Client: The target is the damage-inducible protein DinB from Bacteroidota, possibly just one domain of it, and the binder is an antibody Fv. Where do they meet?

Target: MLQDLFSYNQDSNQRLIQAFIENRDQVTPKSIELMSHIINAHHIWNARIGQHKPDFGVWHIHNISDFLALDTSNHENTGIILDQSNLESVLEYKNSRGQFFQNKVSDILFHIINHSTYHRGQIAYDFRLNGVEPIVSDFIFYKR

Starting design: VH: EVTLKESGPALVKPTQTLTLTCTFSGFSLPNAAAGLGWIRQPPGKALEWLANIALADLKFYNPSLKNRLTISKDTSKNQVVLTMTNMDPVDTATYYCARGPLRIFDVWGQGTMVTVSS VL: DIQMTQSPSSLSASVGDRVTITCLASEDIYYGLAWYQQKPGKAPKLLIRAADDLESGVPSRFSGSGSGTDYTLTISSLQPEDFATYYCQQSYYDSATFGGGTKVEIK

The two are predicted to dock like this:
Amino acid sequence: MLQDLFSYNQDSNQRLIQAFIENRDQVTPKSIELMSHIINAHHIWNARIGQHKPDFGVWHIHNISDFLALDTSNHENTGIILDQSNLESVLEYKNSRGQFFQNKVSDILFHIINHSTYHRGQIAYDFRLNGVEPIVSDFIFYKR
Amino acid sequence: EVTLKESGPALVKPTQTLTLTCTFSGFSLPNAAAGLGWIRQPPGKALEWLANIALADLKFYNPSLKNRLTISKDTSKNQVVLTMTNMDPVDTATYYCARGPLRIFDVWGQGTMVTVSS
Amino acid sequence: DIQMTQSPSSLSASVGDRVTITCLASEDIYYGLAWYQQKPGKAPKLLIRAADDLESGVPSRFSGSGSGTDYTLTISSLQPEDFATYYCQQSYYDSATFGGGTKVEIK
């Protein structure tokens, strides 16, 4: 289930990234910020699960030219996690304020997909307001 | 443990094409968008970035040198190759291979000195 | 193309001094700035990424700051091993532009 959801997530992100590249002159700073946030959050969660230091903060702004390489790396790293981790295990981690949290790895992985879907919706709205055609990214269409 | 090693000719004549090879091992997968780049440094002068290739085969070139540079990878040999055409004495430099996410270079090779003279 | 203006080009300092090196970009680089240290005959070593994020193993006397086009490397108390050339480098755009370098020498 999770493997198929991440295939959907990568497909959706890559189609959206292509739209950023094709519409570079029309996309807004807000949409770039939101896509960067999707990428950063996925990277940070992968790093937490793999017990590595993340390379960027959650609000770091990326160049459009870098989106594809970053998203590809995120999905490759998630693939490793899916192959090598006990998904029922509990991850302990700290937020930026030093507060401790515990979550099941499978819930964190689902959160990555759910969080990405939420912010892709915000990007679709911003695209429409600014004359850029939004992508169609409903999960059920991916499964057809 | 990541290692990088540059190889290529120490001496090149003007107008010839330089081919440099970076052989790498131990790539760290946690780094976002890891890739390999080439940077040169003429004796006593500043660092100059030449080109970068990401794992997704995305290529980036210094715009001032774009017409002279080609970067490629051979994943079966763990190698990245830089070709630079029409060499000139001003291209005399130490050439470094380096790796890191998004043109941030956290691991460097030792460098290889290339002299361009008659 | 992005221009990176680094200053000063050289400075002389004593052990224990506070050293400040500046890097000015021709356009906003959105914290996409790295700092490198290079000793004679050696490859550069990454000190700081993302303007202010210290690499593992780098002494805490090194710090980075700045935003927009204006960035600074500070060495709070210079040590004998810190005499080197320092480079800034923007990593935001498709290119990877280095500054001209700052040579820190013994006074």

Consultant: The site spans a loop from Lys53 to Asn63 and a helical face from Ser65 to Asn77. Target residues have no prefix, while H: and L: mark the binder's heavy and light chains, each numbered sequentially. All structures and binding effects here are computed, not measured.

Client: How does H:P30S compare with the starting design?

Consultant: It is predicted to outperform the start, and becomes the current lead. Neither proline nor serine holds a steady target contact at this CDR-H1 position, but the pose shifts and H:Leu55 now rests against Thr72. A more flexible backbone may let the binder settle differently.

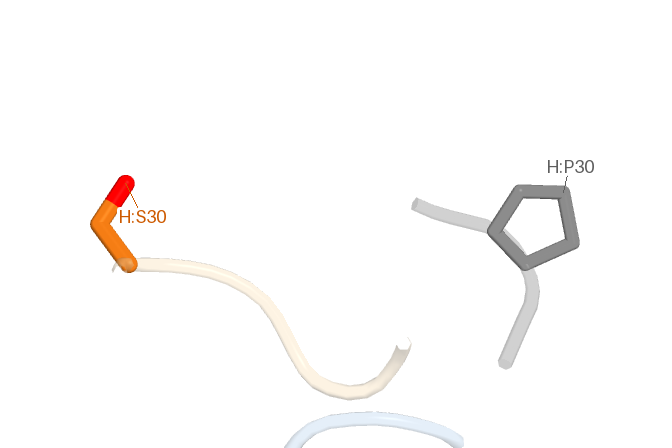
H:P30S, with the old binder laid onto the new pose, the old side chain gray and the new one orange; target residues, blue elsewhere, are too distant to draw. Each close-up shows one of several predicted models, with close polar atoms joined by dashes; a bond that most other predictions lack is treated as absent in the text.

Client: Is binding stronger or weaker with H:P101V?

Consultant: Much weaker in the prediction, so the current lead stays. H:Pro101 in CDR-H3 has no stable contact to lose, and this design cannot be placed reliably on the target. The contacts leave the drop unexplained.

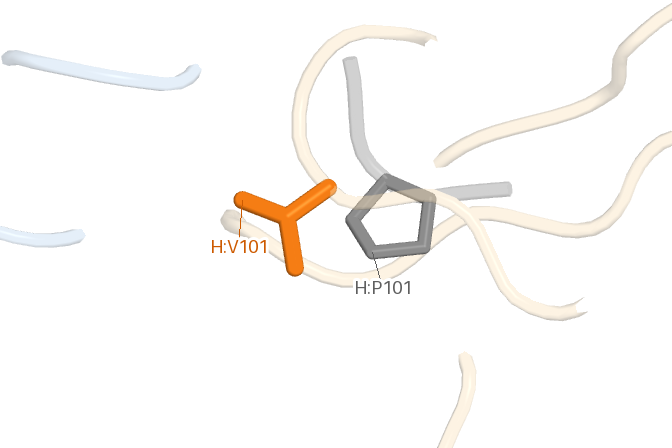
H:P101V, with no target residue close enough to draw.

Client: What's the verdict on L:D94N?

Consultant: It is predicted to be very detrimental and is dropped. L:Asp94 in CDR-L3 hydrogen-bonds to Asn63 and Ser65, whereas asparagine gives no dependable pose. The two are similar in size, which suggests that the charged carboxylate, a better hydrogen-bond acceptor, matters here.

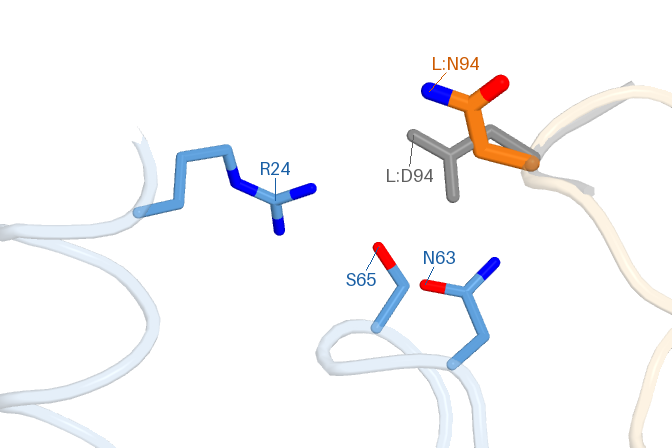
L:D94N laid onto the earlier design's pose, with target Arg24, Asn63 and Ser65.

Client: What happens to binding if we go with L:Y92R?

Consultant: Predicted binding gets far weaker, so tyrosine stays. L:Tyr92 in CDR-L3 lies against His62 and Asn63 and makes a backbone hydrogen bond to Asn63. With arginine the pose is uncertain; a flexible, charged chain may be a poor substitute for the flat ring.

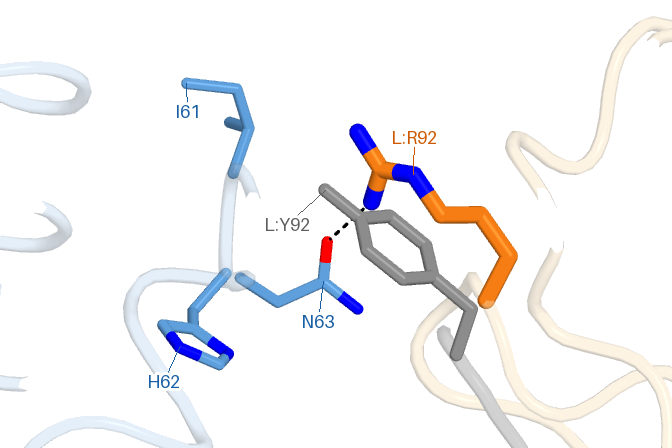
L:Y92R beside target Ile61, His62 and Asn63.

Client: How does L:Y31R compare with the current lead?

Consultant: It probably outperforms it, by the predictions, and joins H:P30S in the current lead. Neither residue at this CDR-L1 position touches the target consistently, so direct contacts don't account for the gain.

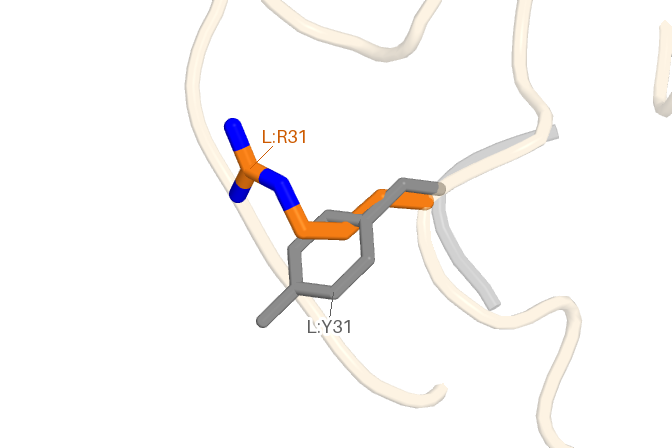
L:Y31R, with no target residue near enough to show.

Client: Stronger or weaker with H:A32Y?

Consultant: Weaker, as modelled, and it isn't kept. H:Ala32 in CDR-H1 sits against Thr72 and Ser73. Tyrosine contacts Ala69 and Ser73 and reaches Asp55 with a hydrogen bond, but the Thr72 contact goes, and H:Leu55 loses its contact with Leu68. The bulk may disturb the fit along the helix by more than the new bond repays.

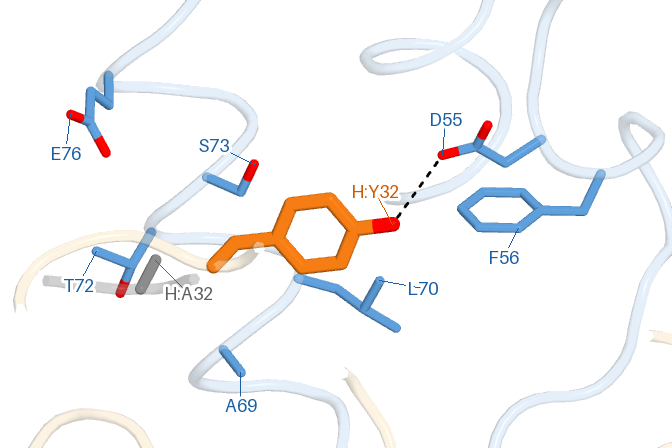
H:A32Y among target residues including Asp55, Ala69, Thr72 and Ser73.

Client: Your verdict on L:Y92D?

Consultant: Strongly detrimental to predicted binding, so the current lead stands. Tyrosine provides packing against His62 and the backbone bond to Asn63, while aspartate yields no trustworthy placement. A short, charged side chain probably cannot cover the surface the ring does.

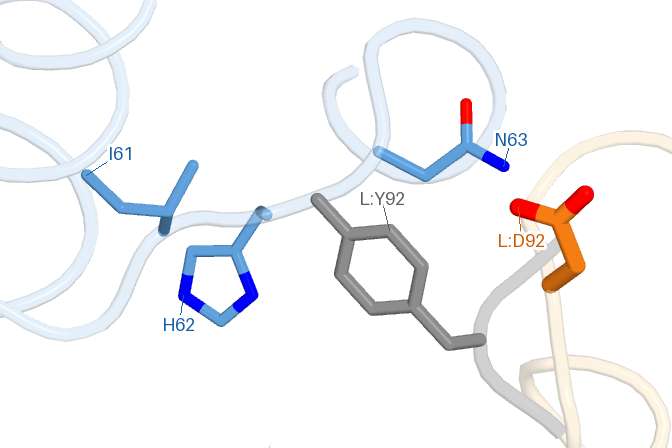
L:Y92D laid onto the earlier design's pose, with target Ile61, His62 and Asn63.

Client: What happens if we make H:P101V in the lead as it now stands?

Consultant: Predicted binding improves greatly, and this design becomes the current lead. Where proline has no lasting contact, valine packs against Asp55 and Phe56. The pose shifts: H:Ile104 also meets Phe56, L:Tyr30 meets Ile61, and H:Asn31 hydrogen-bonds to Ser73. In exchange, H:Leu55 leaves Leu68 and Thr72, and H:Phe60 leaves Ser65. Covering the hydrophobic Phe56 plausibly outweighs those losses.

This design differs from the earlier H:P101V design only by L:Y31R. The replacement's predicted effect therefore depends on its background, though the contacts don't reveal why.

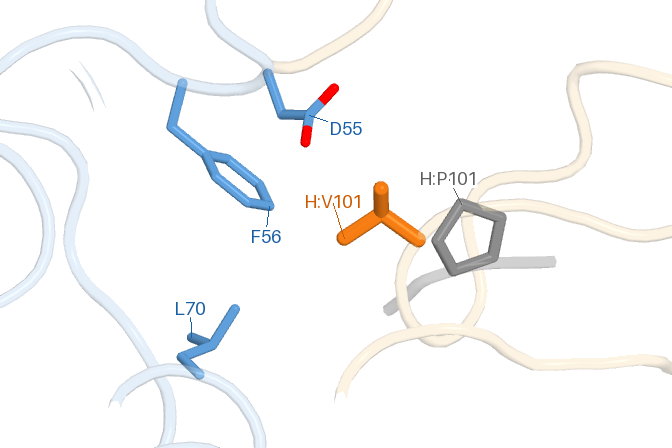
H:P101V, with the old binder laid onto the new pose, near target Asp55, Phe56 and Leu70.

Client: How does L:Y92T fare against that lead?

Consultant: It is expected to underperform by a wide margin and is set aside. Tyrosine still lies along His62 and Asn63, with its backbone bond, and threonine leaves the pose unresolved. Threonine could in principle make that same bond, which points to the side chain as the missing support.

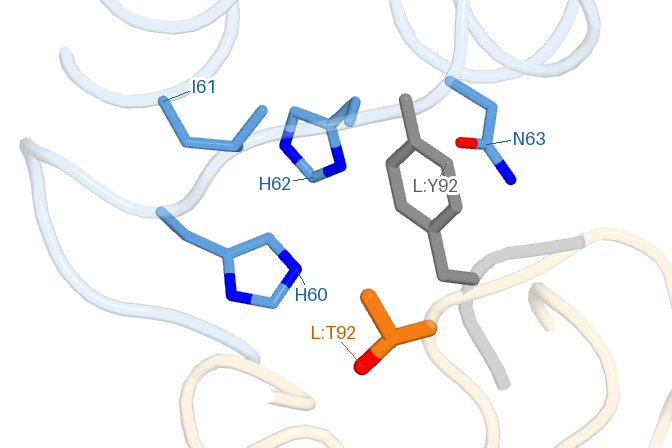
L:Y92T beside target His60, Ile61, His62 and Asn63.

Client: Is L:R49Y stronger or weaker?

Consultant: Far weaker, as computed, so arginine stays. L:Arg49 is a framework residue that forms a salt bridge with Asp55. Tyrosine touches Asp55 and hydrogen-bonds to Lys53 and the Pro54 backbone, but that bridge disappears, as does the one between L:Asp53 and target Lys53. Neutral contacts apparently don't make up for two charge pairs.

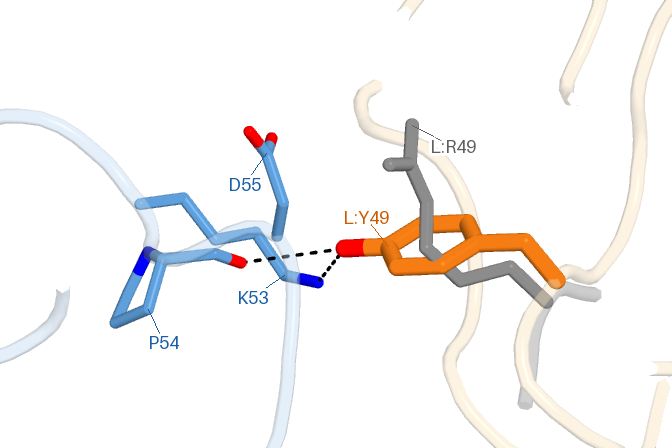
L:R49Y beside target Lys53, Pro54 and Asp55.

Client: And the verdict on L:G32H?

Consultant: Highly detrimental in the prediction, and not carried forward. L:Gly32 in CDR-L1 only grazes His60. Histidine packs against His60 and hydrogen-bonds to it and to the Ile61 backbone, while L:Asp94 gains a bond to Asn63. However, H:Val101 loses Asp55 and Phe56, and H:Ala32 loses its backbone bond to Glu76. The added bulk seems to buy local contacts at the expense of the heavy chain's fit.

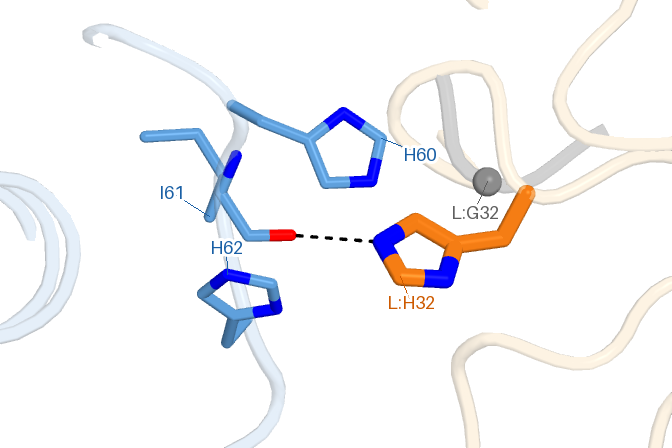
L:G32H beside target His60, Ile61 and His62.

Client: What happens to binding with L:Y30F?

Consultant: Nothing really; predicted binding is roughly unchanged, and the current lead keeps tyrosine. Either ring at this CDR-L1 position rests on Ile61, so the hydroxyl appears to add little.

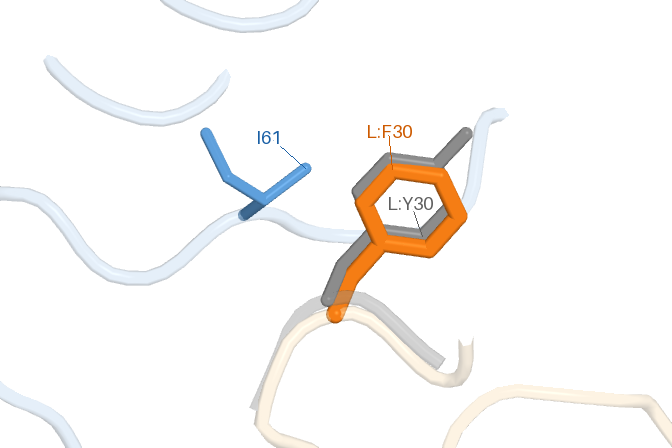
L:Y30F beside target Ile61.

Client: How does H:R103N compare with the current lead?

Consultant: It is predicted to fall far short, so it is dropped. H:Arg103 in CDR-H3 forms a salt bridge with Asp66, and the asparagine design has no convincing pose. Asparagine lacks both the reach and the positive charge, which likely explains the loss.

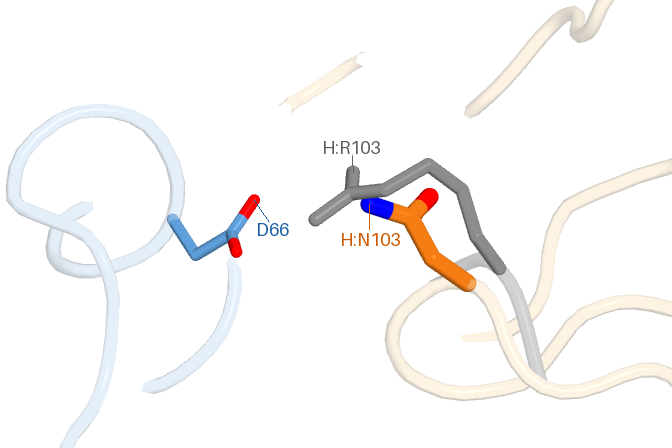
H:R103N laid onto the earlier design's pose, with target Asp66.

Client: Stronger or weaker with L:Y92S?

Consultant: Much weaker by prediction, leaving the current lead unchanged. Tyrosine's packing on His62 and Asn63 and its backbone bond give way to an uncertain placement. Serine retains a hydroxyl but, like arginine, aspartate and threonine, has no aromatic ring, which is probably what this spot needs.

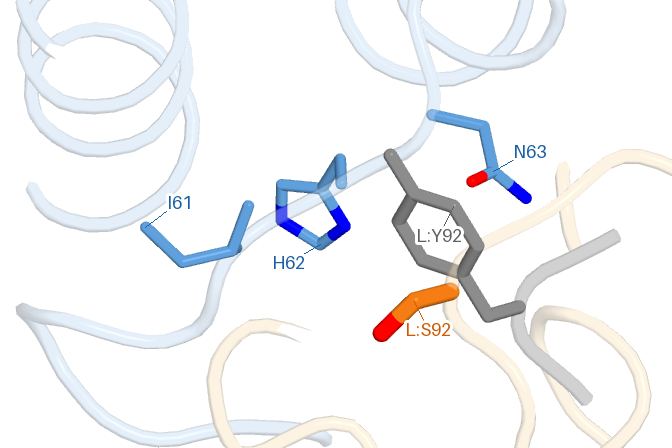
L:Y92S beside target Ile61, His62 and Asn63.

Client: Which design ranks best overall?

Consultant: The one combining H:P30S, L:Y31R and H:P101V. It is predicted to bind far better than the start, with a confidently modelled interface.

Its sequence: VH: EVTLKESGPALVKPTQTLTLTCTFSGFSLSNAAAGLGWIRQPPGKALEWLANIALADLKFYNPSLKNRLTISKDTSKNQVVLTMTNMDPVDTATYYCARGVLRIFDVWGQGTMVTVSS VL: DIQMTQSPSSLSASVGDRVTITCLASEDIYRGLAWYQQKPGKAPKLLIRAADDLESGVPSRFSGSGSGTDYTLTISSLQPEDFATYYCQQSYYDSATFGGGTKVEIK

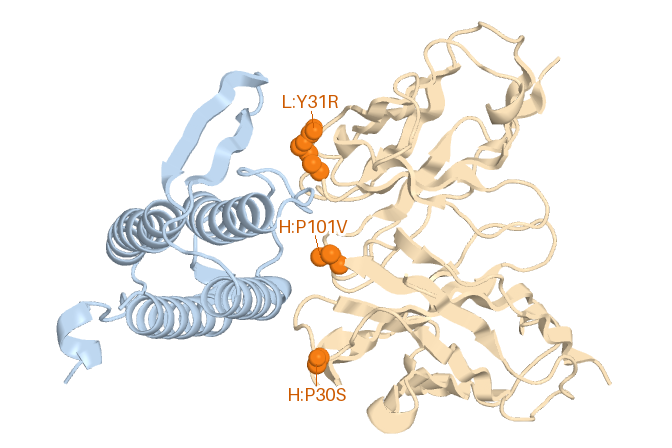
The whole final complex, with the target pale blue, the binder pale orange and the side chains that differ from the start as orange spheres.

Client: So what does this target want from a binder?

Consultant: The predictions favor complementary charges: H:Arg103 for Asp66, L:Arg49 for Asp55 and L:Asp53 for Lys53. They also favor aspartate over asparagine at L:94, bonding to Ser65 despite the like charge of Asp66 nearby.

On the target's loop, they favor tyrosine at L:92 against His62 and Asn63, tyrosine or phenylalanine at L:30 against Ile61, and the hydrophobic H:Val101 and H:Ile104 over Phe56. That valine helps only in the design that also has L:Arg31, which, like H:Ser30, seems to act indirectly. Along the helix, H:Leu102 covers Asp66 and Leu70, H:Asn31 bonds to Ser73, and the small H:Ala32 fits against Ala69, Thr72 and Ser73.

They argue against neutralizing the salt-bridging arginines, removing the ring at L:92, or adding bulk at H:Ala32 or L:Gly32, where new hydrogen bonds come with lost packing elsewhere.